# Fitting a Nanobody to a DUF86 Helical Surface

How can a nanobody grip a surface that mixes charged and greasy side chains? The chosen site on this DUF86 domain-containing protein from Bacillota is mostly helical, with several acidic residues and an arginine among nonpolar patches and tyrosines. A binder must cover those patches while compensating polar groups for the water they lose.

Target sequence: MIEMIKKELDILEKYTEILSVAYTYDEEAFIHEPLIYGGAERFIILGLKSIVDVCRMVIDYCNFKRTDDYREMIRTLEYKKVYPSWLSESLVKNIKYIFTLKYDYLKYMNKKELYTLLEEIIRDFRHFKKYVLEYIV

Starting nanobody sequence: QVQLVESGGGLVQAGGSLRLSCAASGFTVSSYALAWYRQAPGKEREWVAAISRTGSLIKYADSVKGRFTISRDNAKNTVYLQMNSLKPEDTAVYYCYVNIGGEYWGQGTQVTVSA

A model of the two together, with the target as the first chain:
Amino acid sequence: MIEMIKKELDILEKYTEILSVAYTYDEEAFIHEPLIYGGAERFIILGLKSIVDVCRMVIDYCNFKRTDDYREMIRTLEYKKVYPSWLSESLVKNIKYIFTLKYDYLKYMNKKELYTLLEEIIRDFRHFKKYVLEYIV
Amino acid sequence: QVQLVESGGGLVQAGGSLRLSCAASGFTVSSYALAWYRQAPGKEREWVAAISRTGSLIKYADSVKGRFTISRDNAKNTVYLQMNSLKPEDTAVYYCYVNIGGEYWGQGTQVTVSA
Repeated sequence: MIEMIKKELDILEKYTEILSVAYTYDEEAFIHEPLIYGGAERFIILGLKSIVDVCRMVIDYCNFKRTDDYREMIRTLEYKKVYPSWLSESLVKNIKYIFTLKYDYLKYMNKKELYTLLEEIIRDFRHFKKYVLEYIV
Repeated sequence: QVQLVESGGGLVQAGGSLRLSCAASGFTVSSYALAWYRQAPGKEREWVAAISRTGSLIKYADSVKGRFTISRDNAKNTVYLQMNSLKPEDTAVYYCYVNIGGEYWGQGTQVTVSA
């Protein structure tokens, strides 16, 4: 179980690395390059899915109360002190973007707003990996 | 305060090589992705190469693939651009760039490639 959690966190790190390179495009270049902002949208979604999968695995490994609600999964790890409330709050705010293909949340977002979101997403993904590793190792 | 200082530019003949350096202060280069840009006279600034936070992902513009290599030395808090097989169309001011809750550019270093 720990090795599976570490493997998924490595996948999250790969997505974070891709987003970090996309964030080397300055805002003006980013908003006018569909391959870059389209890639950023995709890897935000994939990273959030990885976070949910890690939360589910940690809940199972530690015998925490199971849930099917993504926000509750994120909050469960905060309640168990895996990570601080600022990270939980930010993840809960942004978890809706998992559903972008159904509801077009990121697809129709102003691209300047998407660029601003990148900083927050990259920060959150890095810290999620850090805190979860510190908890399970 | 966040600061980027480029160096290593100069005049070189076509086919030659140069190594640019981007010395960073006010942050740790291993914590962020960094990019090199260039701007030729009368043209828009263009993205050239980037290195990810951990160094595991490196990307290049098609025009420089196979000729340029981006790297970093974390001990010196410095990012490099090794430019080989230089062409006159590589003539530009080269800038280092990072976004840390704000966009930061170096002052630039001039590269001039003569025919």

Every structure and change in binding described here comes from computation, not experiment. Residues are numbered sequentially along each chain, without an antibody numbering scheme. Each variant is built on and compared with the baseline, the best design so far.

## 1. S31D

Problem: The binder's Ser31, in CDR1, only grazes target Arg126. What is S31D likely to do to binding?

Solution: Likely enhance it, so S31D enters the baseline. The backbone of Asp31 hydrogen-bonds to Arg126. No salt bridge appears, but a negative charge near the arginine plausibly helps.

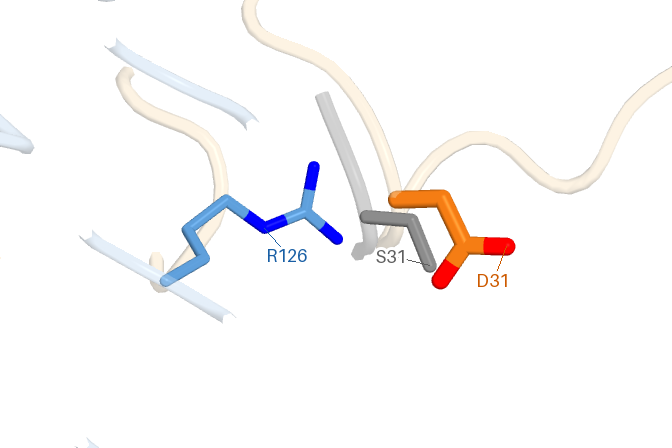
S31D beside target Arg126, with the old side chain gray, the new one orange and target residues blue. The close-ups each come from a single predicted structure, whose polar contacts are dashed; the text counts only contacts that most of the models share.

## 2. R53E and I100L

Problem: In CDR2, Arg53 forms a salt bridge with target Glu13 but lies against the similarly charged Arg126. In CDR3, Ile100 brushes target Glu119. With R53E and I100L, would the binder hold on more firmly?

Solution: Yes, more firmly, by prediction, and both are kept. Glu53 hydrogen-bonds to target Ser20, and the binder's Asp31 now packs on Arg126. Removing repulsion from Arg126 may outweigh losing the salt bridge and placing an acid against target Glu17. Leu100 still makes little contact, though neither substitution is tested alone.

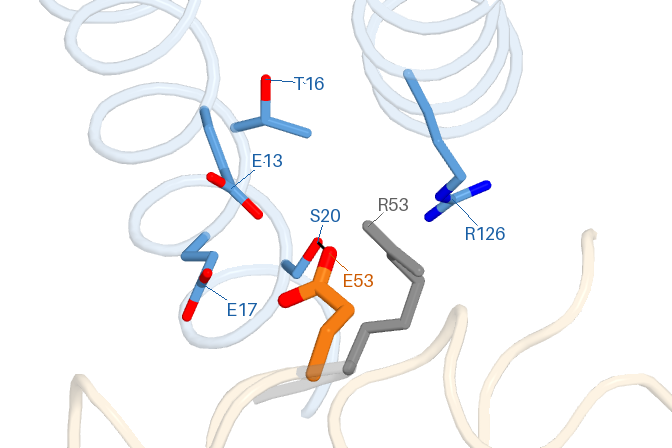
R53E with target Glu13, Glu17, Ser20 and Arg126.

## 3. N99Q and G101P

Problem: In CDR3, Asn99 hydrogen-bonds to target Tyr23 and Tyr115, while Gly101 skims Tyr23 and Glu119. Is binding preserved with N99Q and G101P?

Solution: No, predicted binding falls sharply, and the baseline stands. Gln99 keeps Tyr23 but loses Tyr115, and the binder's Tyr97 and Glu103 also lose hydrogen bonds. The longer amide, the rigid proline or both may distort the loop.

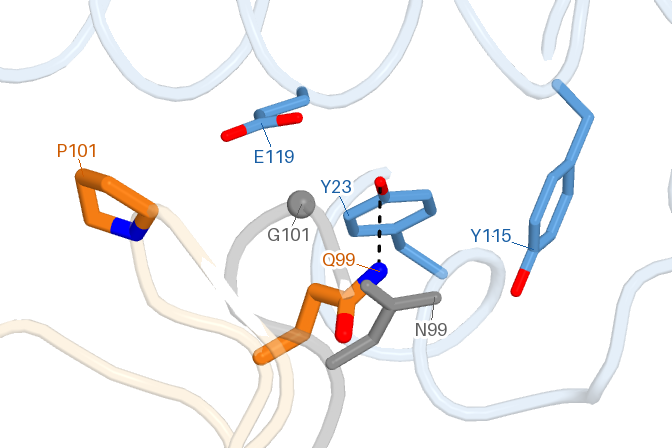
N99Q and G101P with target Tyr23, Tyr115 and Glu119.

## 4. L57Y

Problem: Leu57, in CDR2, rests on target Ile18 and Val21. Could L57Y weaken the interaction?

Solution: Unlikely; it is predicted to strengthen it, and Tyr57 joins the baseline. The ring covers the same nonpolar pair, perhaps more fully. The binder's Thr54 regains a backbone hydrogen bond to target Glu17, although Lys59 leaves Val21.

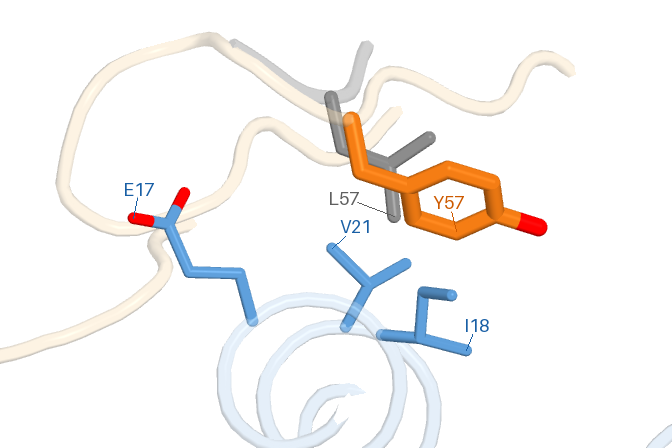
L57Y with target Glu17, Ile18 and Val21.

## 5. E53H

Problem: The binder's Glu53 hydrogen-bonds to target Ser20 but sits against the negatively charged Glu17. Is the E53H variant a tighter or a looser binder?

Solution: Looser, in the model, so Glu53 stays. His53 still packs on Glu17, but the Ser20 bond disappears, as does the backbone bond from the binder's Thr54 to Glu17. These bonds seem to matter more than relieving the repulsion.

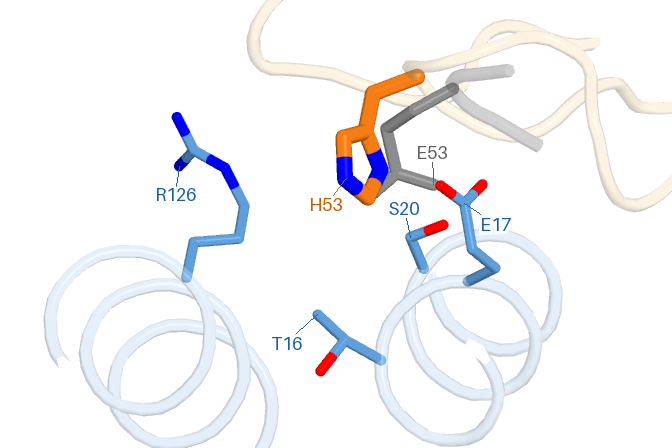
E53H with target Thr16, Glu17, Ser20 and Arg126.

## 6. Y32D

Problem: Tyr32, in CDR1, has no lasting contact with the target. What is Y32D likely to do to binding?

Solution: Likely diminish it, and the baseline is unchanged. Asp32 gains a salt bridge to target Arg126, so the contacts do not explain the loss. The tyrosine may support the binder's own loop.

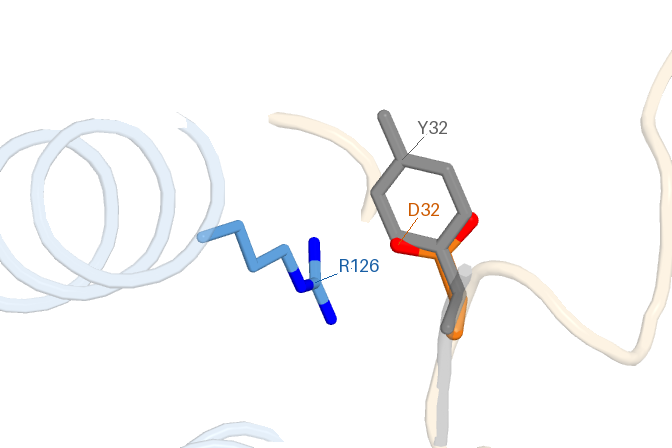
Y32D beside target Arg126.

## 7. V29F and E53H

Problem: Val29, in CDR1, makes no steady target contact, while Glu53 touches target Glu17 and Ser20. Would V29F together with E53H give a firmer hold?

Solution: No, the computed hold is less firm, and neither is kept. Phe29 finds no stable partner, and the same hydrogen bonds vanish as with E53H alone, suggesting that the histidine is enough to account for the decline.

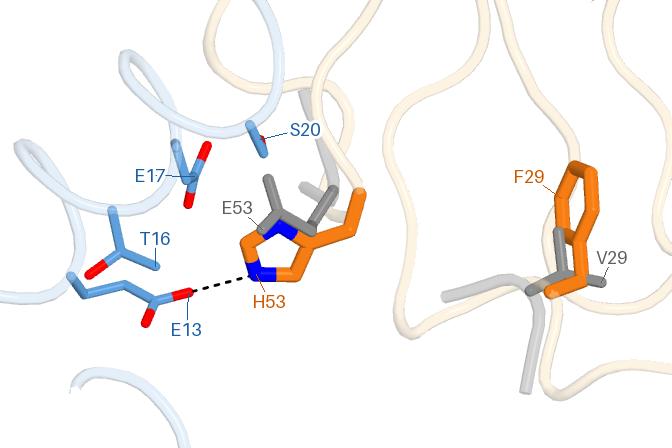
V29F and E53H with target Glu13, Glu17 and Ser20.

## 8. I51T

Problem: Ile51, in CDR2, scarcely reaches target Val21. Is binding preserved in the I51T variant?

Solution: Yes, predicted binding is essentially preserved, and without a gain the baseline keeps Ile51. Thr51 is just as marginal a contact, which probably explains why its polarity matters little.

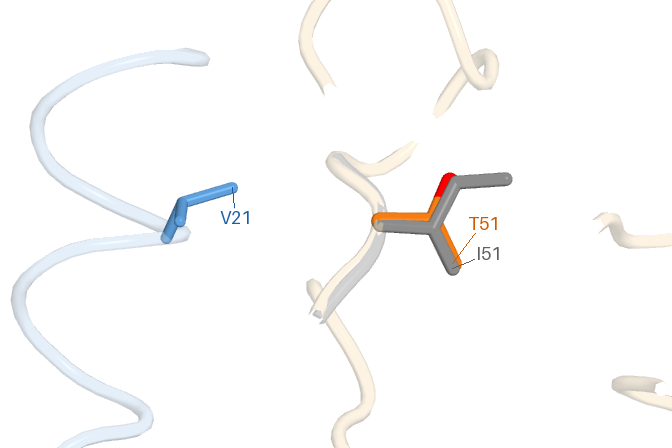
I51T near target Val21.

## 9. S52T

Problem: Ser52, in CDR2, packs against target Glu17 and hydrogen-bonds to it. Could S52T weaken the interaction?

Solution: Yes, it likely weakens it greatly, so Ser52 remains. Threonine has a hydroxyl too, yet loses the hydrogen bond, and the binder's Ala33, Glu53 and Thr54 each lose a contact. The extra methyl group probably crowds a snug fit.

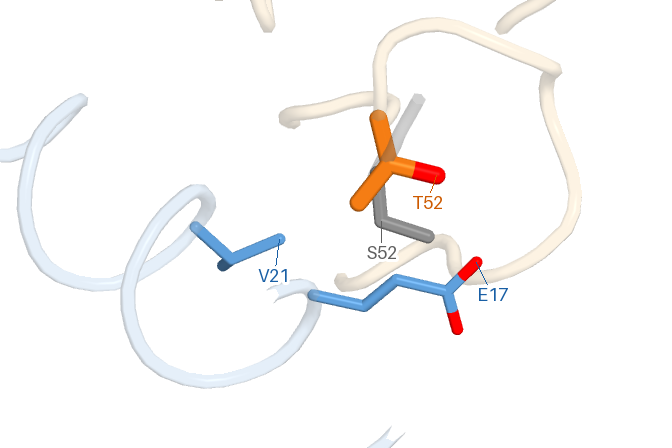
S52T with target Glu17 and Val21.

## 10. A35Y

Problem: The binder's Ala35, at the end of CDR1, packs on target Thr24. Does A35Y make a tighter or a looser binder?

Solution: A far looser one, by prediction, and it is set aside. The model finds no reliable binding arrangement. Thr24 already nestles among the binder's Tyr37, Trp47 and Ala50, presumably leaving no room for another ring.

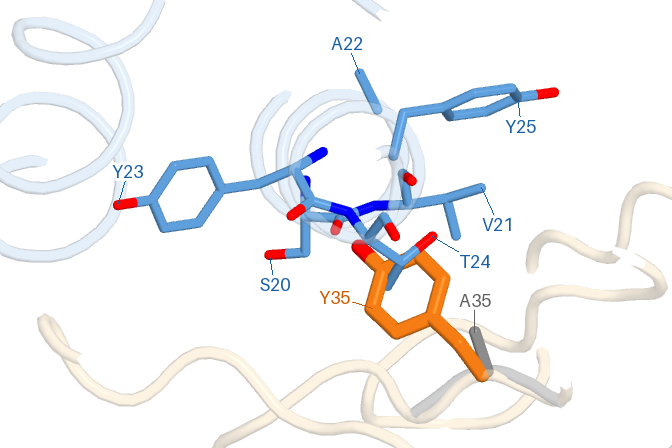
A35Y laid onto the earlier design's pose, with target Ser20 through Tyr25.

## 11. Y97S

Problem: Tyr97, in CDR3, leans on target Thr24. What is Y97S likely to do to binding?

Solution: Likely nothing, and the baseline retains Tyr97. Ser97 makes no steady contact, while the binder's Asn99 gains a hydrogen bond to the backbone of target Tyr23. The ring may contribute little, or the new bond may offset its loss.

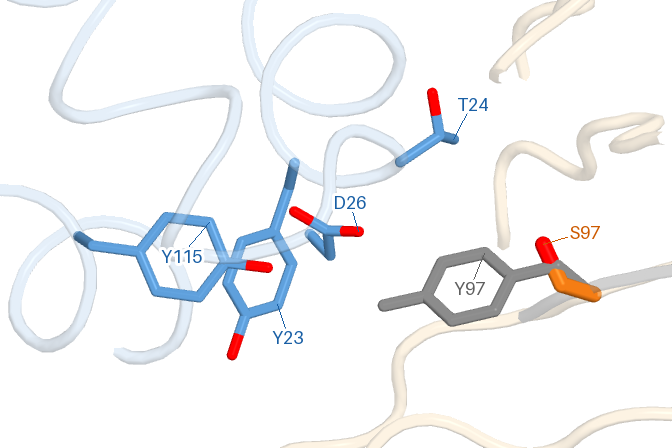
Y97S with target Tyr23, Thr24, Asp26 and Tyr115.

## 12. S56G

Problem: Ser56, in CDR2, hydrogen-bonds to target Glu17. With S56G, would the binder hold on more firmly?

Solution: No, about as firmly as before, the model suggests, so Ser56 stays. Gly56 bonds to Glu17 through its backbone, apparently replacing the lost hydroxyl.

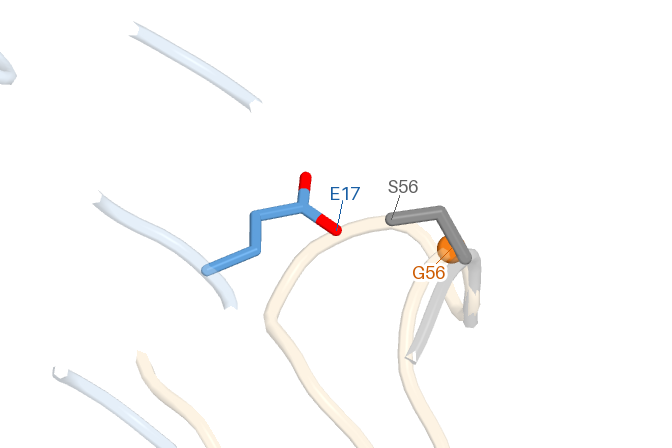
S56G beside target Glu17.

## 13. L34I

Problem: Leu34, in CDR1, has only a glancing contact with target Thr24. Does binding survive L34I?

Solution: Yes, it is expected to stay much the same, and the baseline keeps Leu34. Ile34 is equally peripheral, so exchanging these similar nonpolar side chains probably leaves the interface undisturbed.

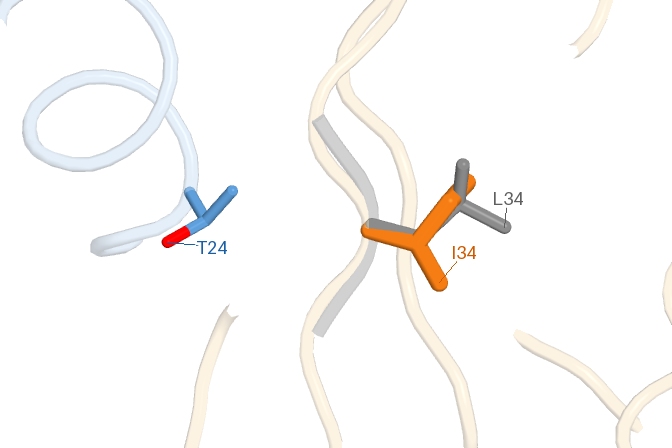
L34I near target Thr24.

## 14. S52K

Problem: The binder's Ser52 presses its hydroxyl against target Glu17. Could S52K weaken the interaction?

Solution: Yes, the predicted loss is large, and the baseline stands. No dependable complex emerges. Lysine could complement the glutamate's charge, but, as with threonine, the space seems too small.

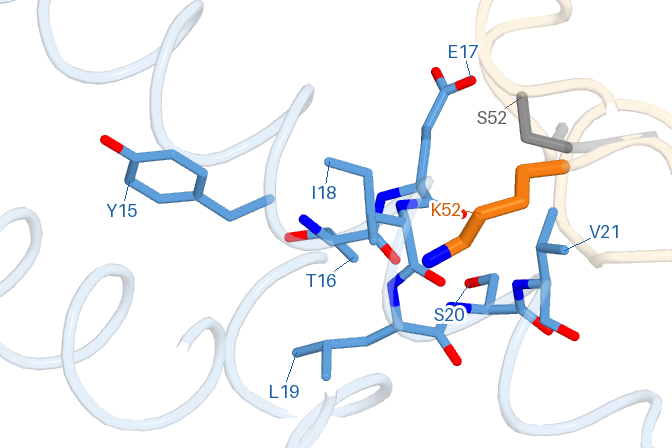
S52K laid onto the earlier design's pose, with target Tyr15 through Val21.

## 15. Y97H

Problem: The ring of the binder's Tyr97 lies on target Thr24. Is the Y97H variant tighter or looser?

Solution: Neither; predicted affinity roughly matches the baseline, which keeps Tyr97. His97 packs on Thr24 and hydrogen-bonds to its backbone, and the binder's Asn99 again bonds to the target's Tyr23 backbone. As serine performs similarly, this position appears permissive.

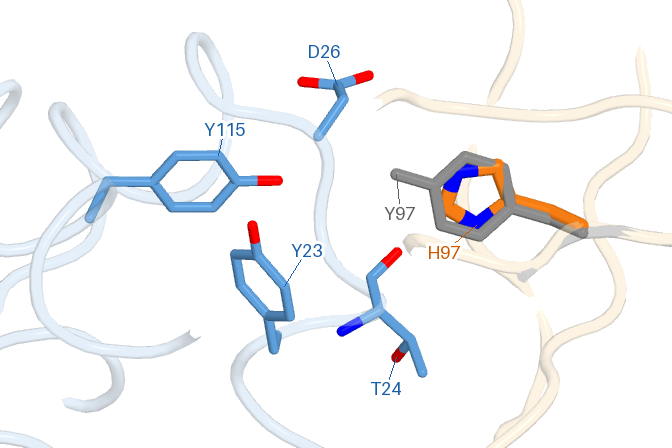
Y97H with target Tyr23, Thr24, Asp26 and Tyr115.

## What the target wants

The best design is variant 4, carrying S31D, R53E, L57Y and I100L. It is predicted to bind far better than the starting nanobody, with a confidently modelled interface.

Final sequence: QVQLVESGGGLVQAGGSLRLSCAASGFTVSDYALAWYRQAPGKEREWVAAISETGSYIKYADSVKGRFTISRDNAKNTVYLQMNSLKPEDTAVYYCYVNLGGEYWGQGTQVTVSA

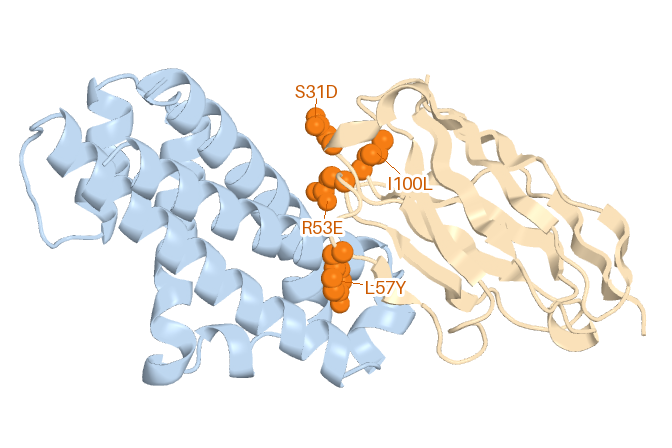
The final complex, with the target pale blue, the binder pale orange and side chains that differ from the start as orange spheres.

The predictions favor surrounding target Glu17 with hydrogen-bond donors from the binder's Ser52, Thr54 and position 56, where backbone can suffice. They favor Asp31 near target Arg126, Glu53 reaching target Ser20, and an aromatic Tyr57 over target Ile18 and Val21. Target Thr24 sits against the small Ala35 and Ala50, with framework Tyr37 and Trp47 supplying hydrogen bonds, while Asn99 links target Tyr23 and Tyr115.

Binder positions 34, 51, 56 and 97 tolerate the substitutions tried. The predictions argue against larger side chains at 35 or 52, histidine at 53, aspartate at 32, and Gln99 combined with Pro101. On this surface, a close fit and intact hydrogen bonds appear to count for more than simply adding opposite charges.